The target was a ubiquitin-like domain-containing protein from Saprolegniaceae.

Target sequence: MEKLQLAIPTTRDVPDEESKVDDARRLQEEDIDIVFELPDGSEVQEKFKKGQTIAVLKSYLSMEFDLPMESLKLLHRDTTLIDPYTITDYPDLEALDHVRLRVKQSRK

Starting nanobody (VHH), numbered sequentially along the chain: QLQLVESGGGLVQAGGSLRLSCTASGSVFAMGWFRQGPGKEREFVAYIIIGYGIIYYADSVKGRFTISRDNAKNTLYLQMNSLKSEDTAVYYCAAVGLSPHAIAVWGKGTRVTVSS

Structure prediction before any mutation:
């Protein structure tokens, strides 16, 4: 039987190349609870992974509330979140367990 | 887990053309290309949200690069024309699957070097 050897945890806190990769993977798998403030003033809360893209968040809103995806903007405070980026790509979101995002719908 | 295999990188002279390919192992919601040049942060290049037909280009490549997809091969292409030395970078394919909890997945990258 190949036993999982007692691997002594390193006390080193300085990240190296492998440690940076492992940390990024862990952060991408972390959950974040998002409260969406919808244009009509209502709210919905849903859980996402921090490695999910803004496009996925908008796709959820589009399907759930029958909103045209191309008309949606997601904002954190005054910053518009851009479809190709993940939640981890935004420093202000990366460390949060919970966040409120405003949903704006552009004119038709 | 969704896997991406990139190809098509290489050495090309300025003004030349190159086509990158990225094949996904499963169904994808969105795919795209990012790049990281020497001493620069990673930047998006081109991105497609497949079900909606929405395509984005970075301003720096608009008019020179074209993204296209072969659905039968589950392959994304990046046609790069009129290449400049500033286009020298490692190009990464990125995708997100159809799962409601899908996270972005990255390829290992393919190097493009544009020489004068």
């Amino acid at each position: 039987m190949e036993k999982l050897q007692l691997a002594i945890p390193t006390t080193r806190d300085v990240p190296d190349e492998e440690s940076k990769v492992d940390d990024a993977r862990r952060l991408q798998e972390e959950d974040i609870d998002i409260v969406f403030e919808l244009p009509d003033g209502s709210e919905v809360q849903e859980k996402f992974k921090k490695g999910q893209t803004i496009a996925v968040l908008k796709s959820y809103l589009s399907m759930e509330f029958d909103l045209p995806m191309e008309s949606l903007k997601l904002l954190h405070r005054d910053t518009t979140l851009i479809d190709p980026y993940t939640i981890t790509d935004y420093p202000d979101l990366e460390a949060l367990d919970h966040v409120r995002l405003r949903v704006k719908q552009s004119r038709k | 887990q969704l896997q991406l295999v990139e190809s098509g990188g290489g050495l090309v002279q300025a003004g030349g053309s190159l086509r990158l390919s990225c094949t996904a192992s499963g169904s994808v919601f969105a795919m795209g290309w990012f790049r990281q040049g020497p001493g620069k942060e990673r930047e998006f290049v081109a991105y497609i949200i497949i079900g909606y037909g929405i395509i984005y280009y970075a301003d720096s490549v608009k008019g020179r690069f074209t993204i296209s997809r072969d659905n039968a091969k589950n392959t994304l292409y990046l046609q790069m024309n009129s290449l400049k030395s500033e286009d020298t970078a490692v190009y990464y394919c990125a995708a997100v699957g159809l799962s409601p909890h899908a996270i972005a997945v990255w390829g290992k990258g393919t190097r493009v070097t544009v020489s004068s």

All structures and binding outcomes were computational predictions, and none was measured experimentally.

## Candidate 1: Y47W+Y52V

The first candidate, Y47W+Y52V, was predicted to lose affinity relative to the starting design, which remained the template. In the binder's CDR2 region, Y47 had rested on target P84 and Y52 on target M69. Aromatic rings suit such nonpolar partners, and the mutations enlarged one ring while removing the other. The variant could not be placed reliably, so neither mutation could be singled out.

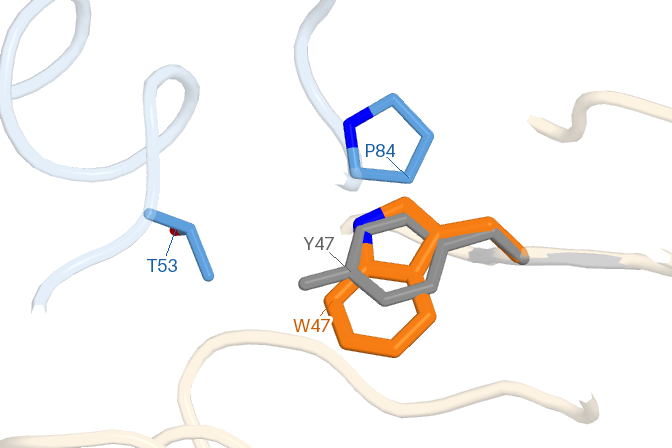
Y47W overlaid on the template's pose near target T53 and P84, with the old side chain gray, the new one orange and target residues blue. Each close-up shows one of several predicted models, with close polar atoms joined by dashes; the text counts only contacts that most of the models share.

## Candidate 2: Y47V+Y52V

Introduced into the template, Y47V+Y52V impaired predicted binding and was dropped. Short, branched valines replaced the rings that had met target P84 and M69, and no dependable pose emerged. Lost packing was a plausible cause, although the Y52V shared with the first candidate left the size preference at position 47 unresolved.

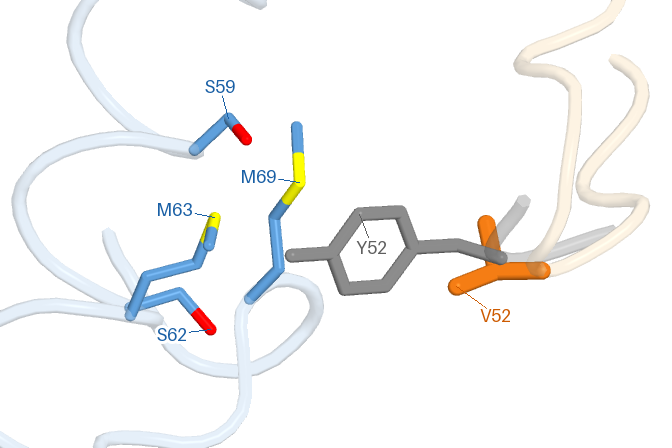
Y52V overlaid on the template's pose beside target S59, S62, M63 and M69.

## Candidate 3: P100A+A104R

Carrying P100A+A104R in CDR3, the binder was predicted to bind better and became the template. Both positions kept their backbone hydrogen bonds, 100 to target Q52 and 104 to target G51. R104 additionally packed against target T53 and T86, hydrogen-bonded to T86 and the P84 backbone, and formed a salt bridge with D89. Elsewhere, binder I49 lost contact with target M69. Arginine's reach and charge probably explained the gain, though the two mutations were not separated.

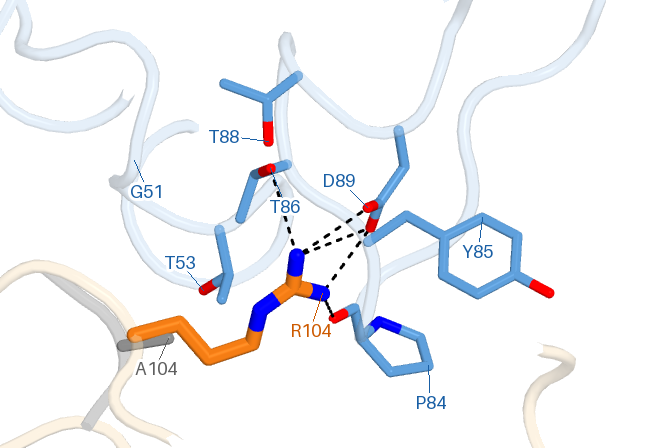
A104R among target G51, T53, P84, T86 and D89.

## Candidate 4: Y47T+I103G

The Y47T+I103G variant was expected to bind far less tightly than the template and was discarded. Binder Y47 had covered target P84, while I103 had lain against target Q28, K49 and G51. The variant had no credible placement. Both mutations removed packing surface, and glycine may also have loosened CDR3 immediately beside R104.

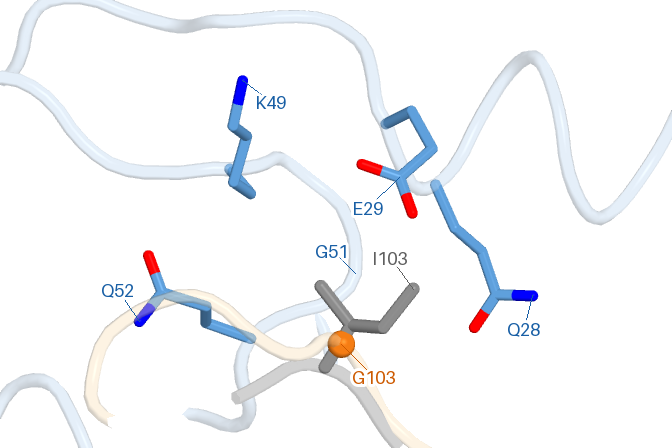
I103G overlaid on the template's pose near target Q28, E29, K49 and G51.

## Candidate 5: I103G+R104A

With I103G+R104A, the binder ranked far below the template in predicted binding, and the pair was rejected. The mutations removed the isoleucine that met target Q28, K49 and G51 and the arginine that bonded to target P84, T86 and D89, leaving the pose uncertain. The starting design had docked with A104, so this second large loss involving I103G suggested that the isoleucine mattered in its own right.

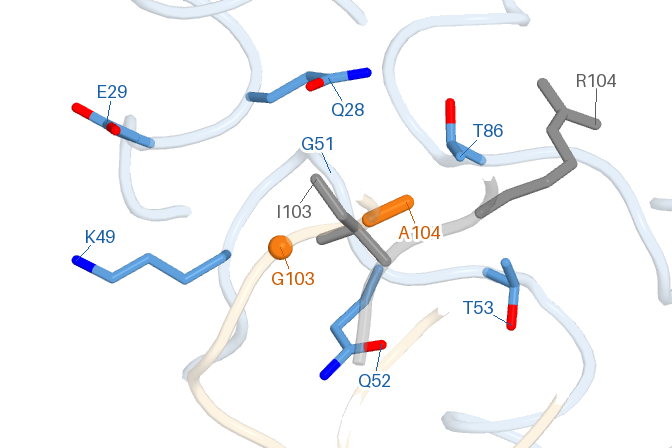
I103G+R104A beside target Q28, K49, G51, T53 and T86.

## Candidate 6: V28T+A100R

Modelling V28T+A100R suggested better binding, and both mutations entered the template. Position 28, in CDR1, made no persistent target contact as either valine or threonine. R100 simply retained the backbone hydrogen bond to target Q52, so the contacts did not explain the gain. Attraction to the nearby acidic target residue E46 was one possibility.

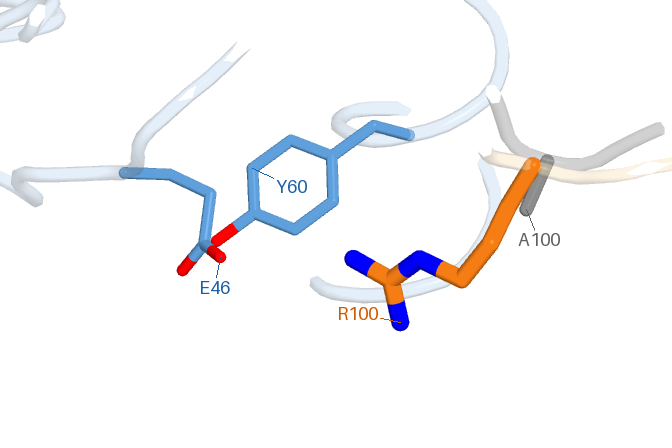
A100R near target E46 and Y60.

## Candidate 7: R100V

The prediction for R100V was a probable loss in affinity, so R100 stayed. Valine preserved the backbone bond to target Q52, but the binder shifted, its I49 gaining target A55 and its Y47 losing target D83. This single mutation indicated that the side chain at 100 mattered, perhaps because a long, positive residue suited the surface better than a short, branched one.

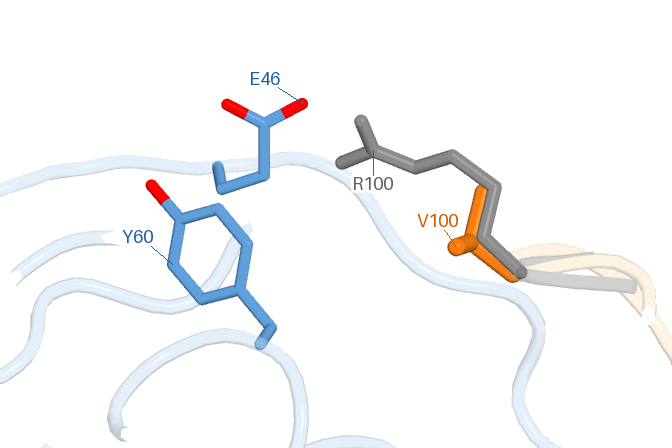
R100V near target E46 and Y60.

## Candidate 8: Y52M+I54R

Placed in the template, Y52M+I54R weakened computed binding and was not retained. Binder Y52 had packed against target M69, and I54 against M69 and E70. In the altered pose, M52 reached both, whereas R54 only grazed E70 and formed no salt bridge. Exchanging hydrophobic packing for an unpaired charge may have been costly, although loss of the ring could also have contributed.

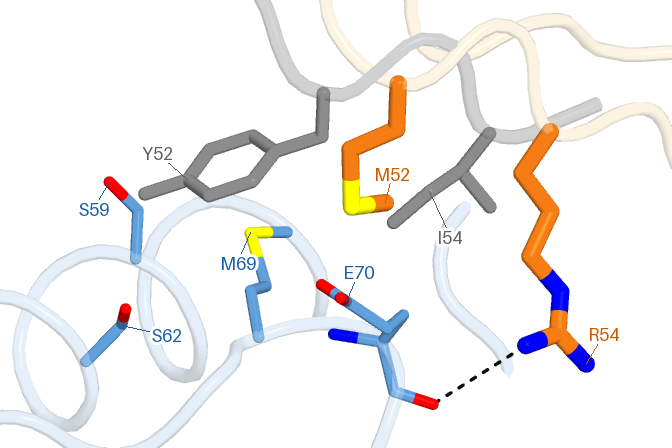
Y52M+I54R beside target S59, S62, M69 and E70.

## Candidate 9: I49H+H101S

Bearing I49H+H101S, the binder was modelled to bind worse than the template, which was kept. Binder I49 had contacted target M69 and D83, while H49 lay against A55 and D83 and hydrogen-bonded to the latter. Position 101 still only brushed target Q52, and binder R100 gained contact with target Y60. The added contacts thus brought no net benefit, possibly because partly burying a polar histidine cost more than its bond returned.

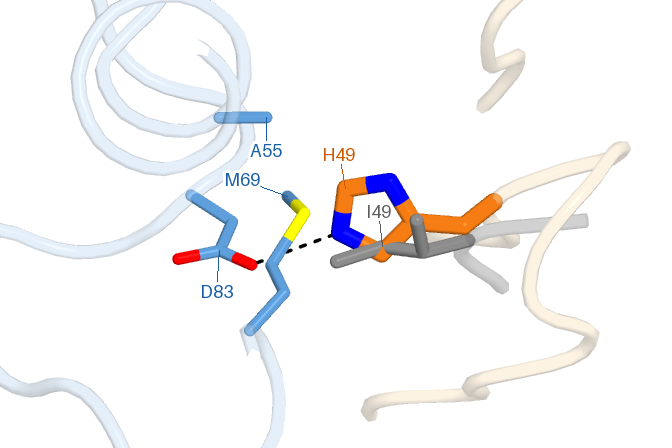
I49H among target A55, M69 and D83.

## Candidate 10: Y52V+R104G

The Y52V+R104G variant was predicted to bind much less tightly and was set aside. It lacked both the ring against target M69 and the arginine side chain engaging target T53, P84, T86 and D89, and no reliable complex was obtained. The earlier pairs containing Y52V had lost less, which pointed tentatively to removal of R104 as a major cost.

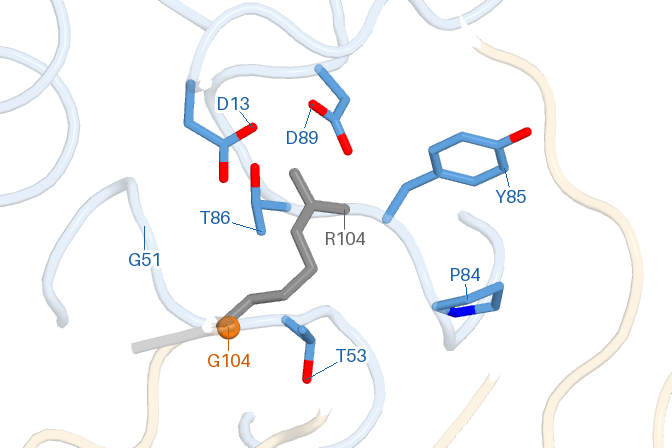
R104G overlaid on the template's pose near target G51, T53, P84, T86 and D89.

## Candidate 11: Y52F

With Y52F, the binder ranked alongside the template in predicted affinity, and tyrosine was retained. Phenylalanine packed against target M69 just as tyrosine had. The hydroxyl therefore appeared dispensable, consistent with a contact made by the aromatic ring against methionine's nonpolar, sulfur-containing side chain.

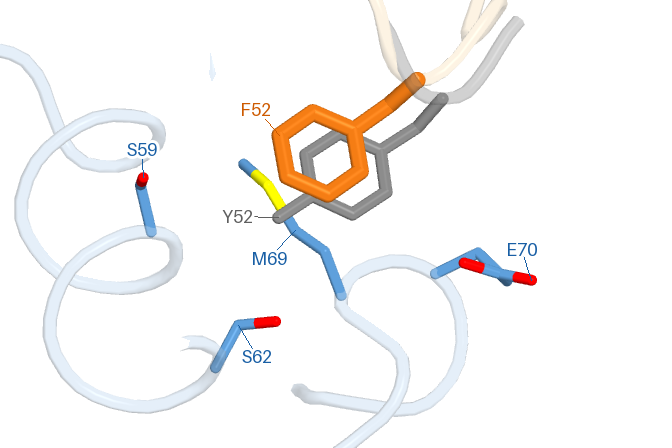
Y52F beside target S59, S62, M69 and E70.

## Candidate 12: A102H+R104L

Calculations on A102H+R104L suggested far poorer binding, and the template stood. Binder A102 had only skimmed target Q52, while R104 had bonded to the target's P84 backbone and D89. Leucine offered bulk but could make neither polar interaction, and histidine may have crowded the loop. Without a trustworthy pose or separate variants, both explanations remained inferences.

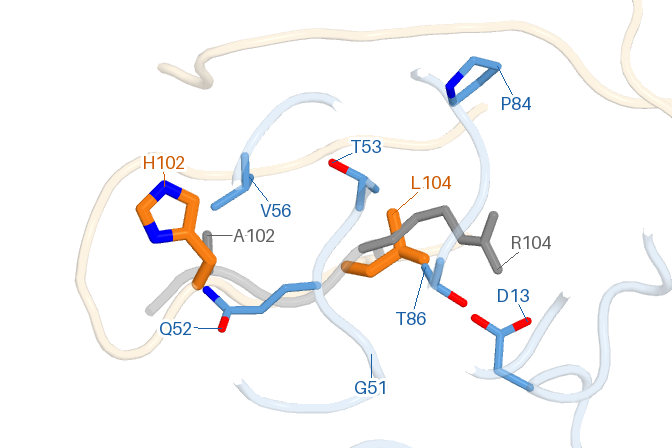
A102H+R104L overlaid on the template's pose near target G51, Q52, T53, P84 and T86.

## Candidate 13: V96E

For V96E, the prediction was a gain in affinity, and the mutation was carried forward. At the base of CDR3, glutamate packed against target T53 as valine had, without forming a salt bridge. Elsewhere, binder Y47 and I49 gained target A55, I49 left target D83, and binder R100 acquired a hydrogen bond to the target's K47 backbone. The benefit may therefore have been indirect, arising from adjustments in how the loops sat.

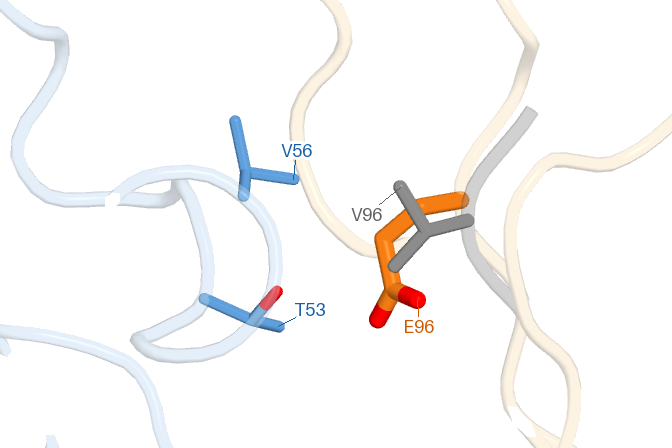
V96E beside target T53 and V56.

## Candidate 14: S99G+H101Y

Added to the template, S99G+H101Y left predicted binding about the same and was not adopted. Position 99 had no lasting target contact before or after. Y101 packed against target K49, where histidine had only grazed K49 and Q52. Binder I49 regained target D83, but I103 lost target Q28, so the small changes may have offset one another.

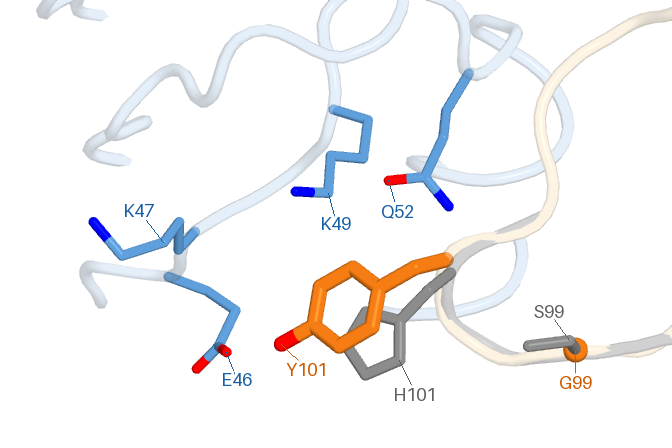
S99G+H101Y near target E46, K47, K49 and Q52.

## Candidate 15: I49V

Carrying I49V, the binder was expected to bind much like the template, which kept isoleucine. The shorter side chain contacted target M69 instead of A55. With two nonpolar partners within reach, position 49 apparently accommodated either branched hydrophobic residue.

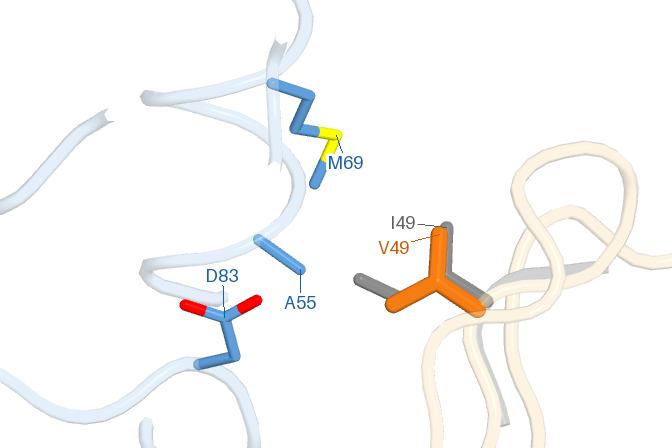
I49V among target A55, M69 and D83.

## Candidate 16: I49L+R100Y

The I49L+R100Y variant was computed to bind less tightly and was rejected. L49 kept the contact with target A55. Y100 kept the backbone bond to target Q52, but lost arginine's salt bridge with target E46, bond to the K47 backbone and packing against F48.

As the pose moved, binder Y52 and E96 gained hydrogen bonds to target S59 and T53, respectively. Binder Y47 left target A55 and D83, and A102 lost its backbone bond to target Q52. Together with R100V, this suggested that losing arginine was the likelier cause.

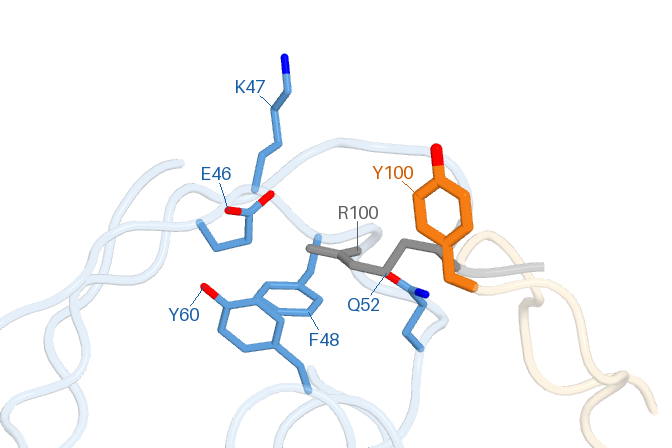
R100Y among target E46, K47, F48, Q52 and Y60.

## What the predictions favored

The best design was candidate 13, which differed from the start by V28T+V96E+P100R+A104R. It ranked far above the starting nanobody in predicted binding, and its interface was modelled with moderate confidence.

Final sequence: QLQLVESGGGLVQAGGSLRLSCTASGSTFAMGWFRQGPGKEREFVAYIIIGYGIIYYADSVKGRFTISRDNAKNTLYLQMNSLKSEDTAVYYCAAEGLSRHAIRVWGKGTRVTVSS

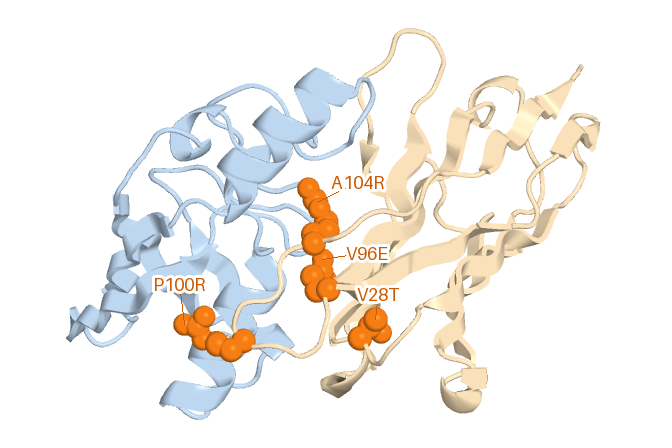
The final complex, with the target pale blue, the binder pale orange and side chains differing from the start as orange spheres.

The predictions favored a CDR3 presenting two arginines to acidic parts of the target. In the final model, binder R104 paired with target D13 and D89, and R100 with target E46. Between them, hydrophobic I103 packed against target Q28, E29, K49 and G51, while backbone bonds held the loop to target G51 and Q52. Glutamate was preferred to valine at binder position 96.

Around CDR2, the favored residues were aromatic or aliphatic: Y47 against target A55, D83 and P84, isoleucine or valine at 49, tyrosine or phenylalanine at 52 against target M69, and isoleucine at 54. Binder F29, F34, R42, F44, Y56 and W106 also contacted the target but were never varied.

The predictions argued most strongly against replacing I103 or R104, since every large loss involved at least one of them, though always within a double mutation. They also disfavored valine at 100 and the pairs that introduced Y100, H49 or R54, replaced Y47, or removed the ring at 52.